# Fitting a nanobody to a DUF5666 domain

How does a binder cover exposed hydrophobic side chains while satisfying the polar groups beside them? This site on a DUF5666 domain-containing protein from unclassified Candidatus Omnitrophota poses that problem, with strands that set leucine and tryptophan among threonine, aspartate and lysine.

Target sequence: MERISNVSVLGVDLTQSKLTVWRKKHDSGRIIDVLTTFFVVKNTQIKDMHSNTLYLTSIKPKDRVTVDFVKEKDGRFIASNVVMVAKLHGRR

Starting nanobody: QVQLVESGGGLVQAGGSLRLSCAASGFTSPIFIMAWYRQAPGKEREWVAAIVVKSGTTKYADSVKGRFTISRDNAKNTVYLQMNSLKPEDTAVYYCYVDSRRDYWGQGTQVTVSA

The two are predicted to dock like this:
């Protein structure tokens, strides 16, 4: 199981239960920007920093999350845990 | 069938502008994200800009922030990349990307920025 920490949410897709984040990655001595999409499944736990249960609908663009995930044989990243570490100030 | 048709690439002098277009058609599922990636010779493909279709939220790689603008025509499923203040390091093949039921990639359009 792998982890990506404190990354910015680009968006969520409620129709296909996906969460996309953007992050920086080191690549051969460079830093590049990448998008990573996680599939949210029945077993995925979504929580805040106080372990209160959240839902995919709770996650908004520019929120910051930490994601625990596994890579499936088909190349999909499946989220095991999503922790909301910061909400965008002033979100309505 | 799904089609992504890119246009607007070309040769331009440093400091110049180009506007790329990507017309998306044939989608039977809602589009989640439209984006632009680029790949320079000998480098890995990198994300440049993205727009989340439903919310209109945009995000840019740091290397292009303030110079490039992604936008979308809601009626046409067409995404644009306005590229201003172009630099030689922006030289790359630019790819349209769509995330819907799965990912789709365009064939790419060459942008060359001469000194």
């Amino acid at each position: 199981m792998e982890r990506i920490s404190n990354v910015s949410v680009l968006g969520v897709d409620l129709t296909q239960s996906k969460l996309t984040v953007w992050r920086k990655k080191h690549d051969s001595g460079r830093i590049i920007d990448v998008l990573t999409t996680f599939f949210v499944v029945k077993n995925t736990q979504i929580k805040d920093m106080h372990s209160n249960t959240l839902y995919l609908t709770s996650i908004k663009p520019k929120d910051r999350v930490t994601v625990d995930f596994v890579k499936e044989k088909d190349g999909r990243f499946i989220a095991s845990n999503v922790v909301m570490v910061a909400k965008l100030h002033g979100r309505r | 069938q799904v089609q992504l048709v890119e246009s607007g690439g070309g040769l331009v002098q440093a400091g110049g502008s180009l506007r790329l277009s990507c017309a998306a058609s044939g989608f039977t599922s809602p589009i989640f994200i439209m984006a632009w990636y680029r790949q320079a010779p000998g480098k890995e493909r990198e994300w440049v800009a993205a727009i989340v279709v439903k919310s209109g939220t945009t995000k840019y790689a740091d290397s292009v922030k303030g110079r490039f603008t992604i936008s979308r025509d809601n009626a046409k499923n067409t995404v644009y990349l306005q590229m201003n203040s172009l630099k030689p390091e922006d030289t790359a093949v630019y790819y349209c990307y769509v995330d819907s039921r799965r990912d789709y990639w365009g064939q790419g359009t060459q942008v060359t920025v001469s000194a």

The structures and binding outcomes here are all predictions, with no experimental measurements behind them. Numbering runs sequentially along each chain. Every swap is made in the binder's running best, initially the starting nanobody.

## The CDR loops against the strands

What does methionine in place of Ala50 do, together with threonine in place of Ser55, both in CDR2?

Prediction: Predicted affinity falls sharply. Ala50 only grazes target Leu10 and Leu35, Ser55 has no steady partner, and the variant cannot be placed reliably. Methionine may crowd the interface, though neither swap is tested alone.

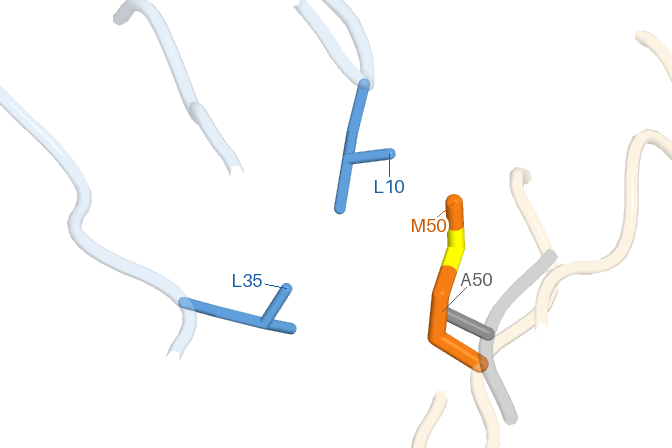
Methionine (orange) in place of Ala50 (gray), with target Leu10 and Leu35 in blue. Each close-up shows one of several predicted models, with close polar atoms joined by dashes; the text counts only contacts that most of the models share.

How about glutamine in place of Ser100, in CDR3?

Prediction: The swap is predicted to be neutral and is not kept. The backbone hydrogen bond to target Lys18 survives, while that to target Gln16 disappears, as does one between binder Trp47 and target Asp33. Those lost bonds appear dispensable.

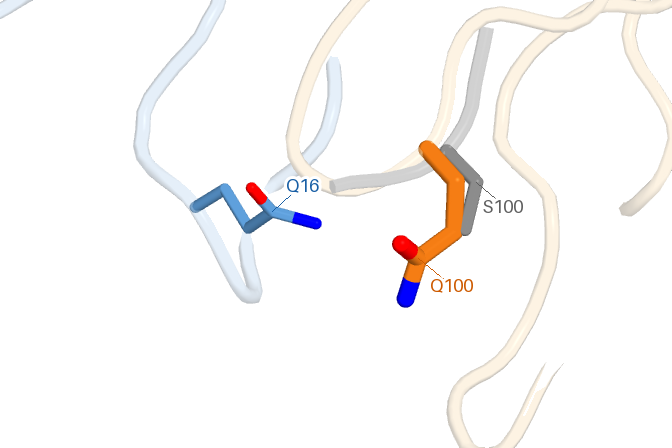
Glutamine in place of Ser100, with target Gln16.

What follows from threonine in place of Pro30, in CDR1, with leucine in place of Ala50?

Prediction: This variant is predicted to bind far worse. Pro30 only brushes target Gln16, and no dependable complex emerges after the swaps. Both variants that enlarge Ala50 fare badly, suggesting limited room there.

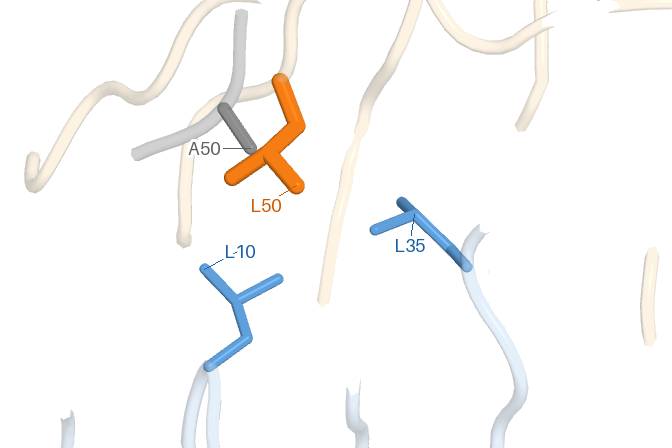
Leucine in place of Ala50, with target Leu10 and Leu35.

Within CDR2, what about serine in place of Val52 and valine in place of Thr57?

Prediction: The pair is predicted to weaken binding. Val52 rests against target Leu10, while Thr57 skims target Leu10 and Pro61. The new arrangement is uncertain, perhaps because small, polar serine is a poor partner for leucine.

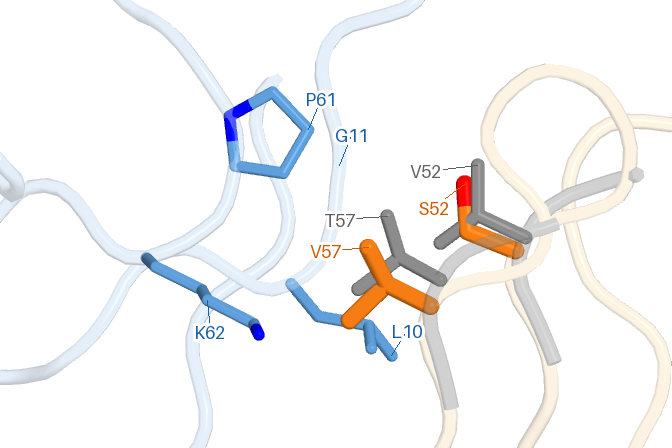
Serine in place of Val52 and valine in place of Thr57, with target Leu10 and Pro61.

And tyrosine in place of Val52, on its own?

Prediction: It is predicted to be strongly deleterious. With valine's contact to target Leu10 replaced, the binder finds no convincing position. An aromatic ring is probably too large here.

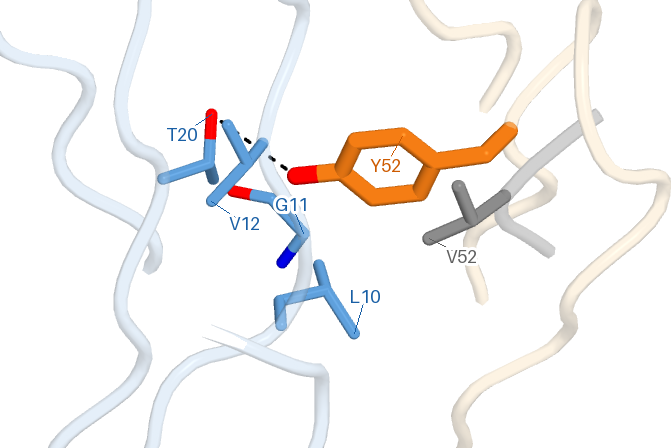
Tyrosine in place of Val52, with target Leu10, Gly11, Val12 and Thr20.

In CDR1, what does valine in place of Phe32 do?

Prediction: Predicted affinity falls. The phenylalanine ring lies across target Gly11, Val12, Asp13 and Thr20. Valine gives no reliable complex, plausibly because it is too short to cover that patch.

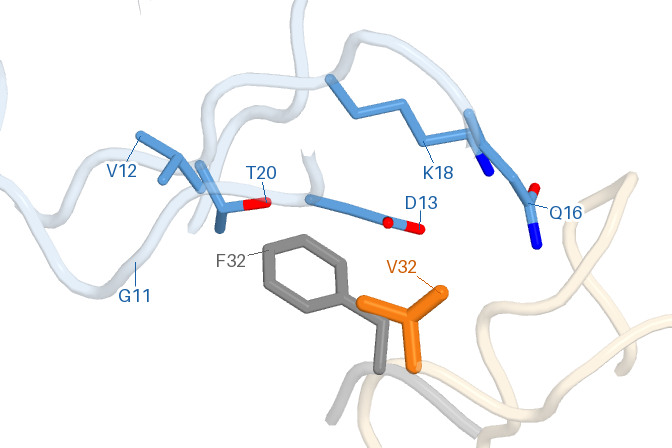
Valine in place of Phe32, with target Gly11, Val12, Asp13 and Thr20.

What about leucine in place of Phe32, with threonine in place of Ser100?

Prediction: The variant is predicted to bind worse. Its placement is doubtful, leaving the fate of Ser100's backbone bonds unknown. As with valine, the result suggests that hydrophobicity cannot substitute for a flat ring.

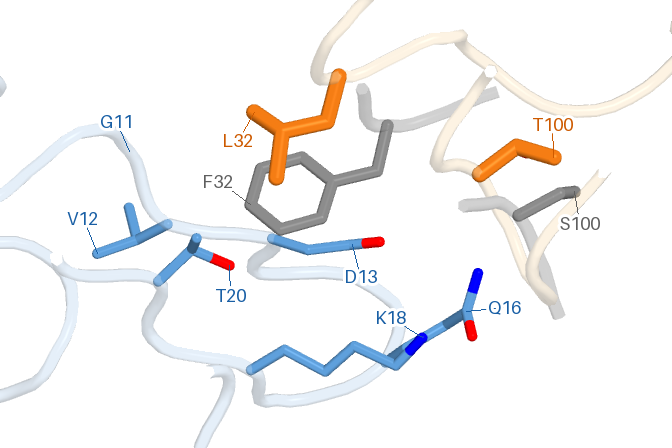
Leucine in place of Phe32 and threonine in place of Ser100, with target Val12, Gln16 and Lys18.

How does tyrosine in place of Val52 fare alongside histidine in place of Ser100?

Prediction: Binding is predicted to weaken greatly. No trustworthy arrangement replaces the old contacts with target Leu10, Gln16 and Lys18. Tyrosine alone does comparable harm, so we learn little about histidine.

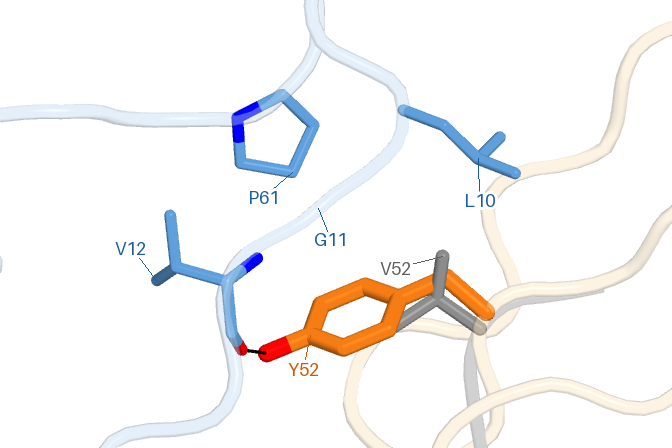
Tyrosine in place of Val52, with target Leu10, Gly11, Val12 and Pro61.

## Around target Trp22 and Lys18

What happens with arginine in place of Lys59, in CDR2?

Prediction: Predicted affinity rises, making this the running best. Lysine lies against target Trp22; arginine also reaches target Leu10 and Lys62. In the binder's framework, Tyr37 now meets target Leu35, and Glu44 gains contact with target Lys25 and a backbone hydrogen bond to target Asp27. The broader contact apparently outweighs having arginine near another positive charge.

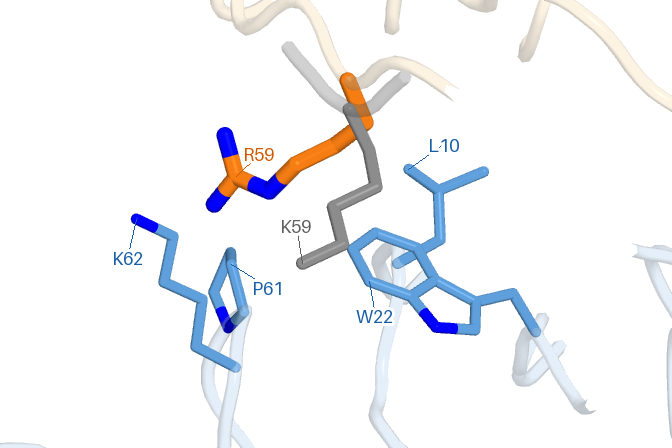
Arginine in place of Lys59, with target Leu10, Trp22 and Lys62.

In CDR3, what of serine in place of Asp99 and asparagine in place of Arg101?

Prediction: Together they are predicted to be deleterious. Asp99's salt bridge to target Lys18 dwindles to a glancing contact, while position 101 stays peripheral. The lost charge pair is the likelier cause.

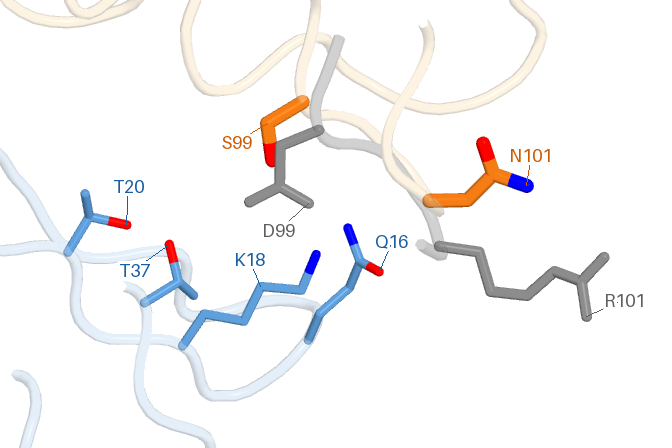
Serine in place of Asp99 and asparagine in place of Arg101, with target Gln16 and Lys18.

What about tyrosine in place of Phe32 and lysine in place of Arg101?

Prediction: This variant is predicted to bind better, and both swaps carry forward. Tyrosine preserves the ring packing and adds hydrogen bonds to target Thr20 and the backbone of target Gly11, although some framework contacts disappear. Lys101, like arginine, hardly reaches target Gln16 and Lys18. A hydroxyl plausibly suits these polar partners, but this variant does not isolate its contribution.

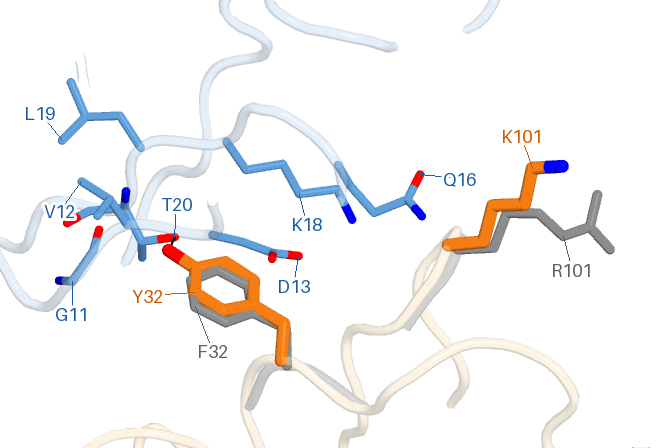
Tyrosine in place of Phe32 and lysine in place of Arg101, with target Gly11, Lys18 and Thr20.

How do asparagine in place of Tyr32 and tryptophan in place of Arg59 fare?

Prediction: Predicted affinity falls steeply. The swaps remove both the ring bonded to target Gly11 and Thr20 and the arginine against target Leu10 and Trp22. No credible complex remains, and either change could be responsible.

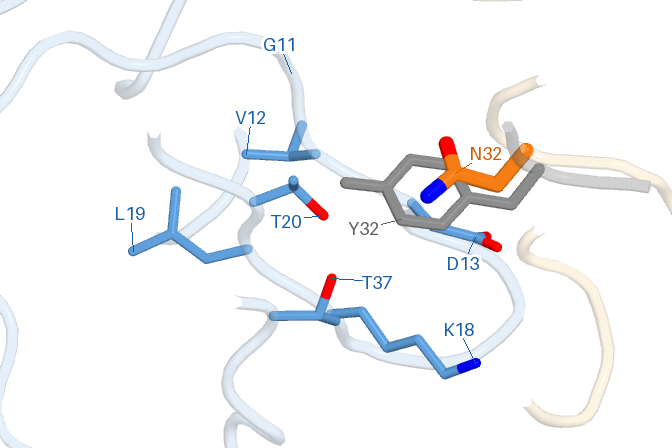
Asparagine in place of Tyr32, with target Gly11, Asp13, Lys18 and Thr20.

## Target Pro61, Leu10 and the neighbouring strands

What comes of tryptophan in place of Thr57 and tyrosine in place of Lys101?

Prediction: They are predicted to weaken binding. Tryptophan presses against target Leu10, Pro61 and Lys62, where threonine made little contact. The framework also gains contacts, and position 101 remains marginal. These contacts do not explain the decline.

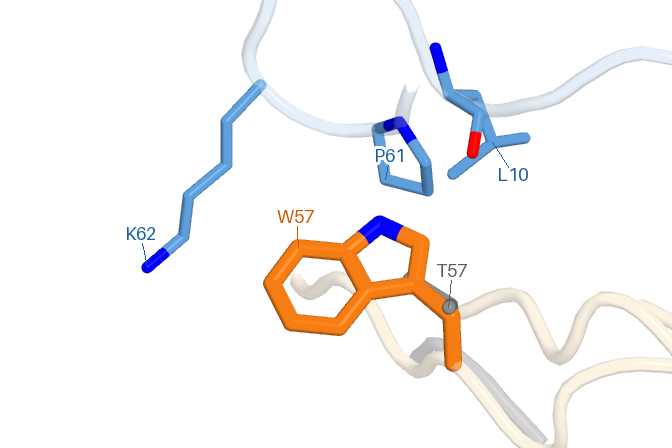
Tryptophan in place of Thr57, with target Leu10, Pro61 and Lys62.

In CDR1, what does leucine in place of Ile33 do?

Prediction: Predicted affinity is essentially unchanged, and isoleucine stays. Its packing against target Thr20 gives way to faint contact with target Leu10 and Thr20, suggesting that this packing contributes little.

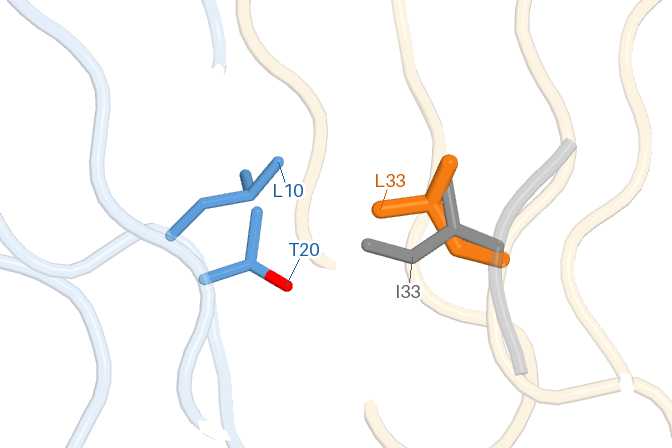
Leucine in place of Ile33, with target Leu10 and Thr20.

What about threonine in place of Val52 and lysine in place of Arg59?

Prediction: The variant is predicted to bind worse. Thr52 still meets target Leu10, but Lys59 retains only target Trp22, while binder Thr57 settles against target Pro61. A hydroxyl beside leucine may be costly, though the two swaps cannot be separated.

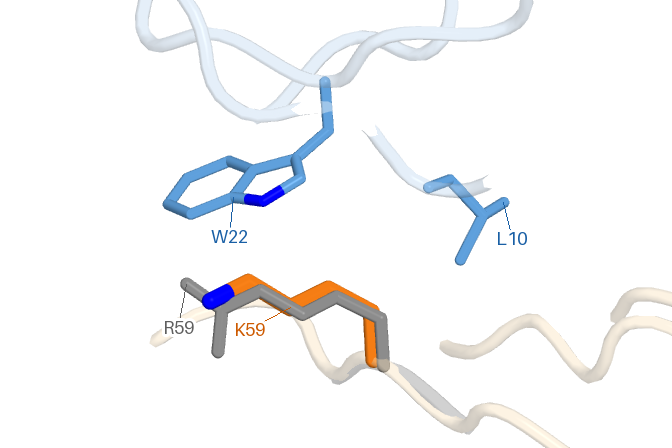
Lysine in place of Arg59, with target Leu10 and Trp22.

And phenylalanine in place of Tyr32, with serine in place of Arg59?

Prediction: This combination is predicted to be deleterious. The ring loses its hydrogen bonds to target Gly11 and Thr20, and serine does not reach target Trp22. New packing by binder Ile33, Tyr37 and Lys43 apparently fails to compensate.

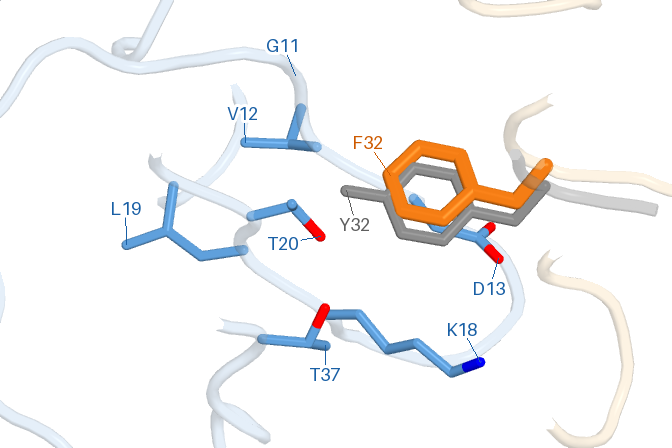
Phenylalanine in place of Tyr32, with target Gly11, Val12 and Thr20.

What does tryptophan in place of Arg59 do alone?

Prediction: It is predicted to weaken binding severely. Arginine fits against target Leu10 and Trp22, whereas tryptophan leaves the complex unresolved. This spot probably needs a flexible chain more than a rigid ring.

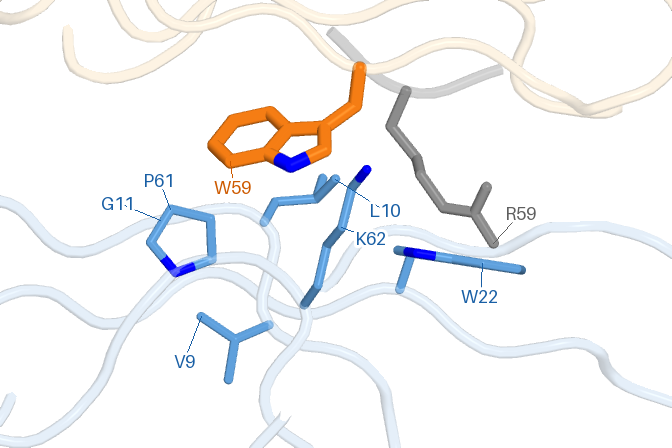
Tryptophan in place of Arg59, with target Leu10, Trp22 and Lys62.

How about isoleucine in place of Thr57, with lysine in place of Arg59?

Prediction: The pair is predicted to strengthen binding and becomes the running best. Isoleucine sits against target Pro61, which threonine only skimmed. Lys59 keeps target Trp22 but gives up target Leu10, and binder Tyr32 loses its packing with target Gly11. The hydrophobic contact with proline may outweigh those losses, although isoleucine is never tested alone.

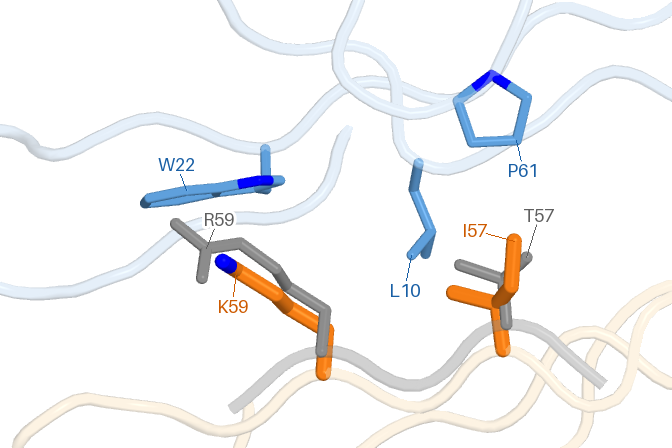
Isoleucine in place of Thr57 and lysine in place of Arg59, with target Leu10, Trp22 and Pro61.

What follows from threonine in place of Val52 and histidine in place of Asp99?

Prediction: Predicted affinity falls a long way. The binder has no dependable placement, perhaps because the swaps add polarity beside target Leu10 while removing the negative partner of target Lys18.

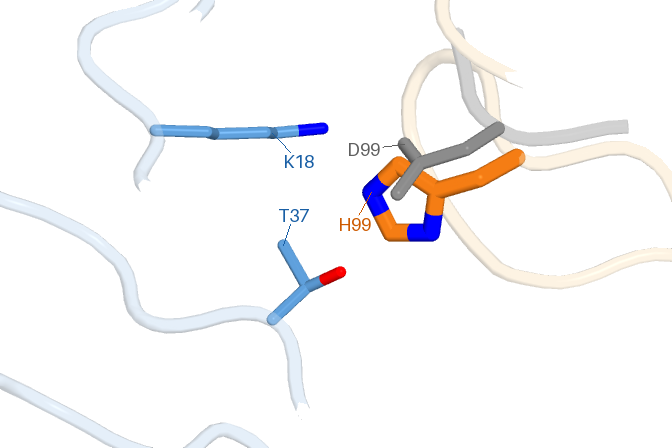
Histidine in place of Asp99, with target Lys18 and Thr37.

## The whole interface

The best design overall has tyrosine in place of Phe32, isoleucine in place of Thr57 and lysine in place of Arg101, with its original Lys59 restored. It is predicted to bind far better than the start.

Final sequence: QVQLVESGGGLVQAGGSLRLSCAASGFTSPIYIMAWYRQAPGKEREWVAAIVVKSGITKYADSVKGRFTISRDNAKNTVYLQMNSLKPEDTAVYYCYVDSKRDYWGQGTQVTVSA

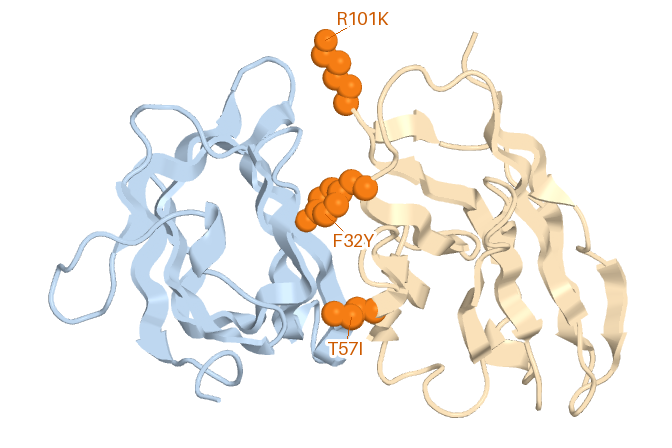
The final complex, with the target pale blue, the binder pale orange and the changed side chains as orange spheres.

What does this target want? The predictions favor tyrosine at binder position 32, whose ring covers target Val12, Asp13, Lys18 and Thr20 while its hydroxyl finds polar partners. They favor branched hydrophobic side chains in CDR2, with Val52 against target Leu10 and Ile57 against target Pro61, and a long, flexible lysine or arginine at 59 against target Trp22.

Salt bridges complete the modelled interface: binder Asp99 pairs with target Lys18, and the unvaried framework residues Glu46 and Asp62 pair with target Arg30 and Lys24. The predictions argue against bulky rings at binder positions 52 and 59, and against losing the ring at 32. From paired swaps only, they also discourage enlarging Ala50, making 52 polar, putting tryptophan at 57 or removing the charge at 99.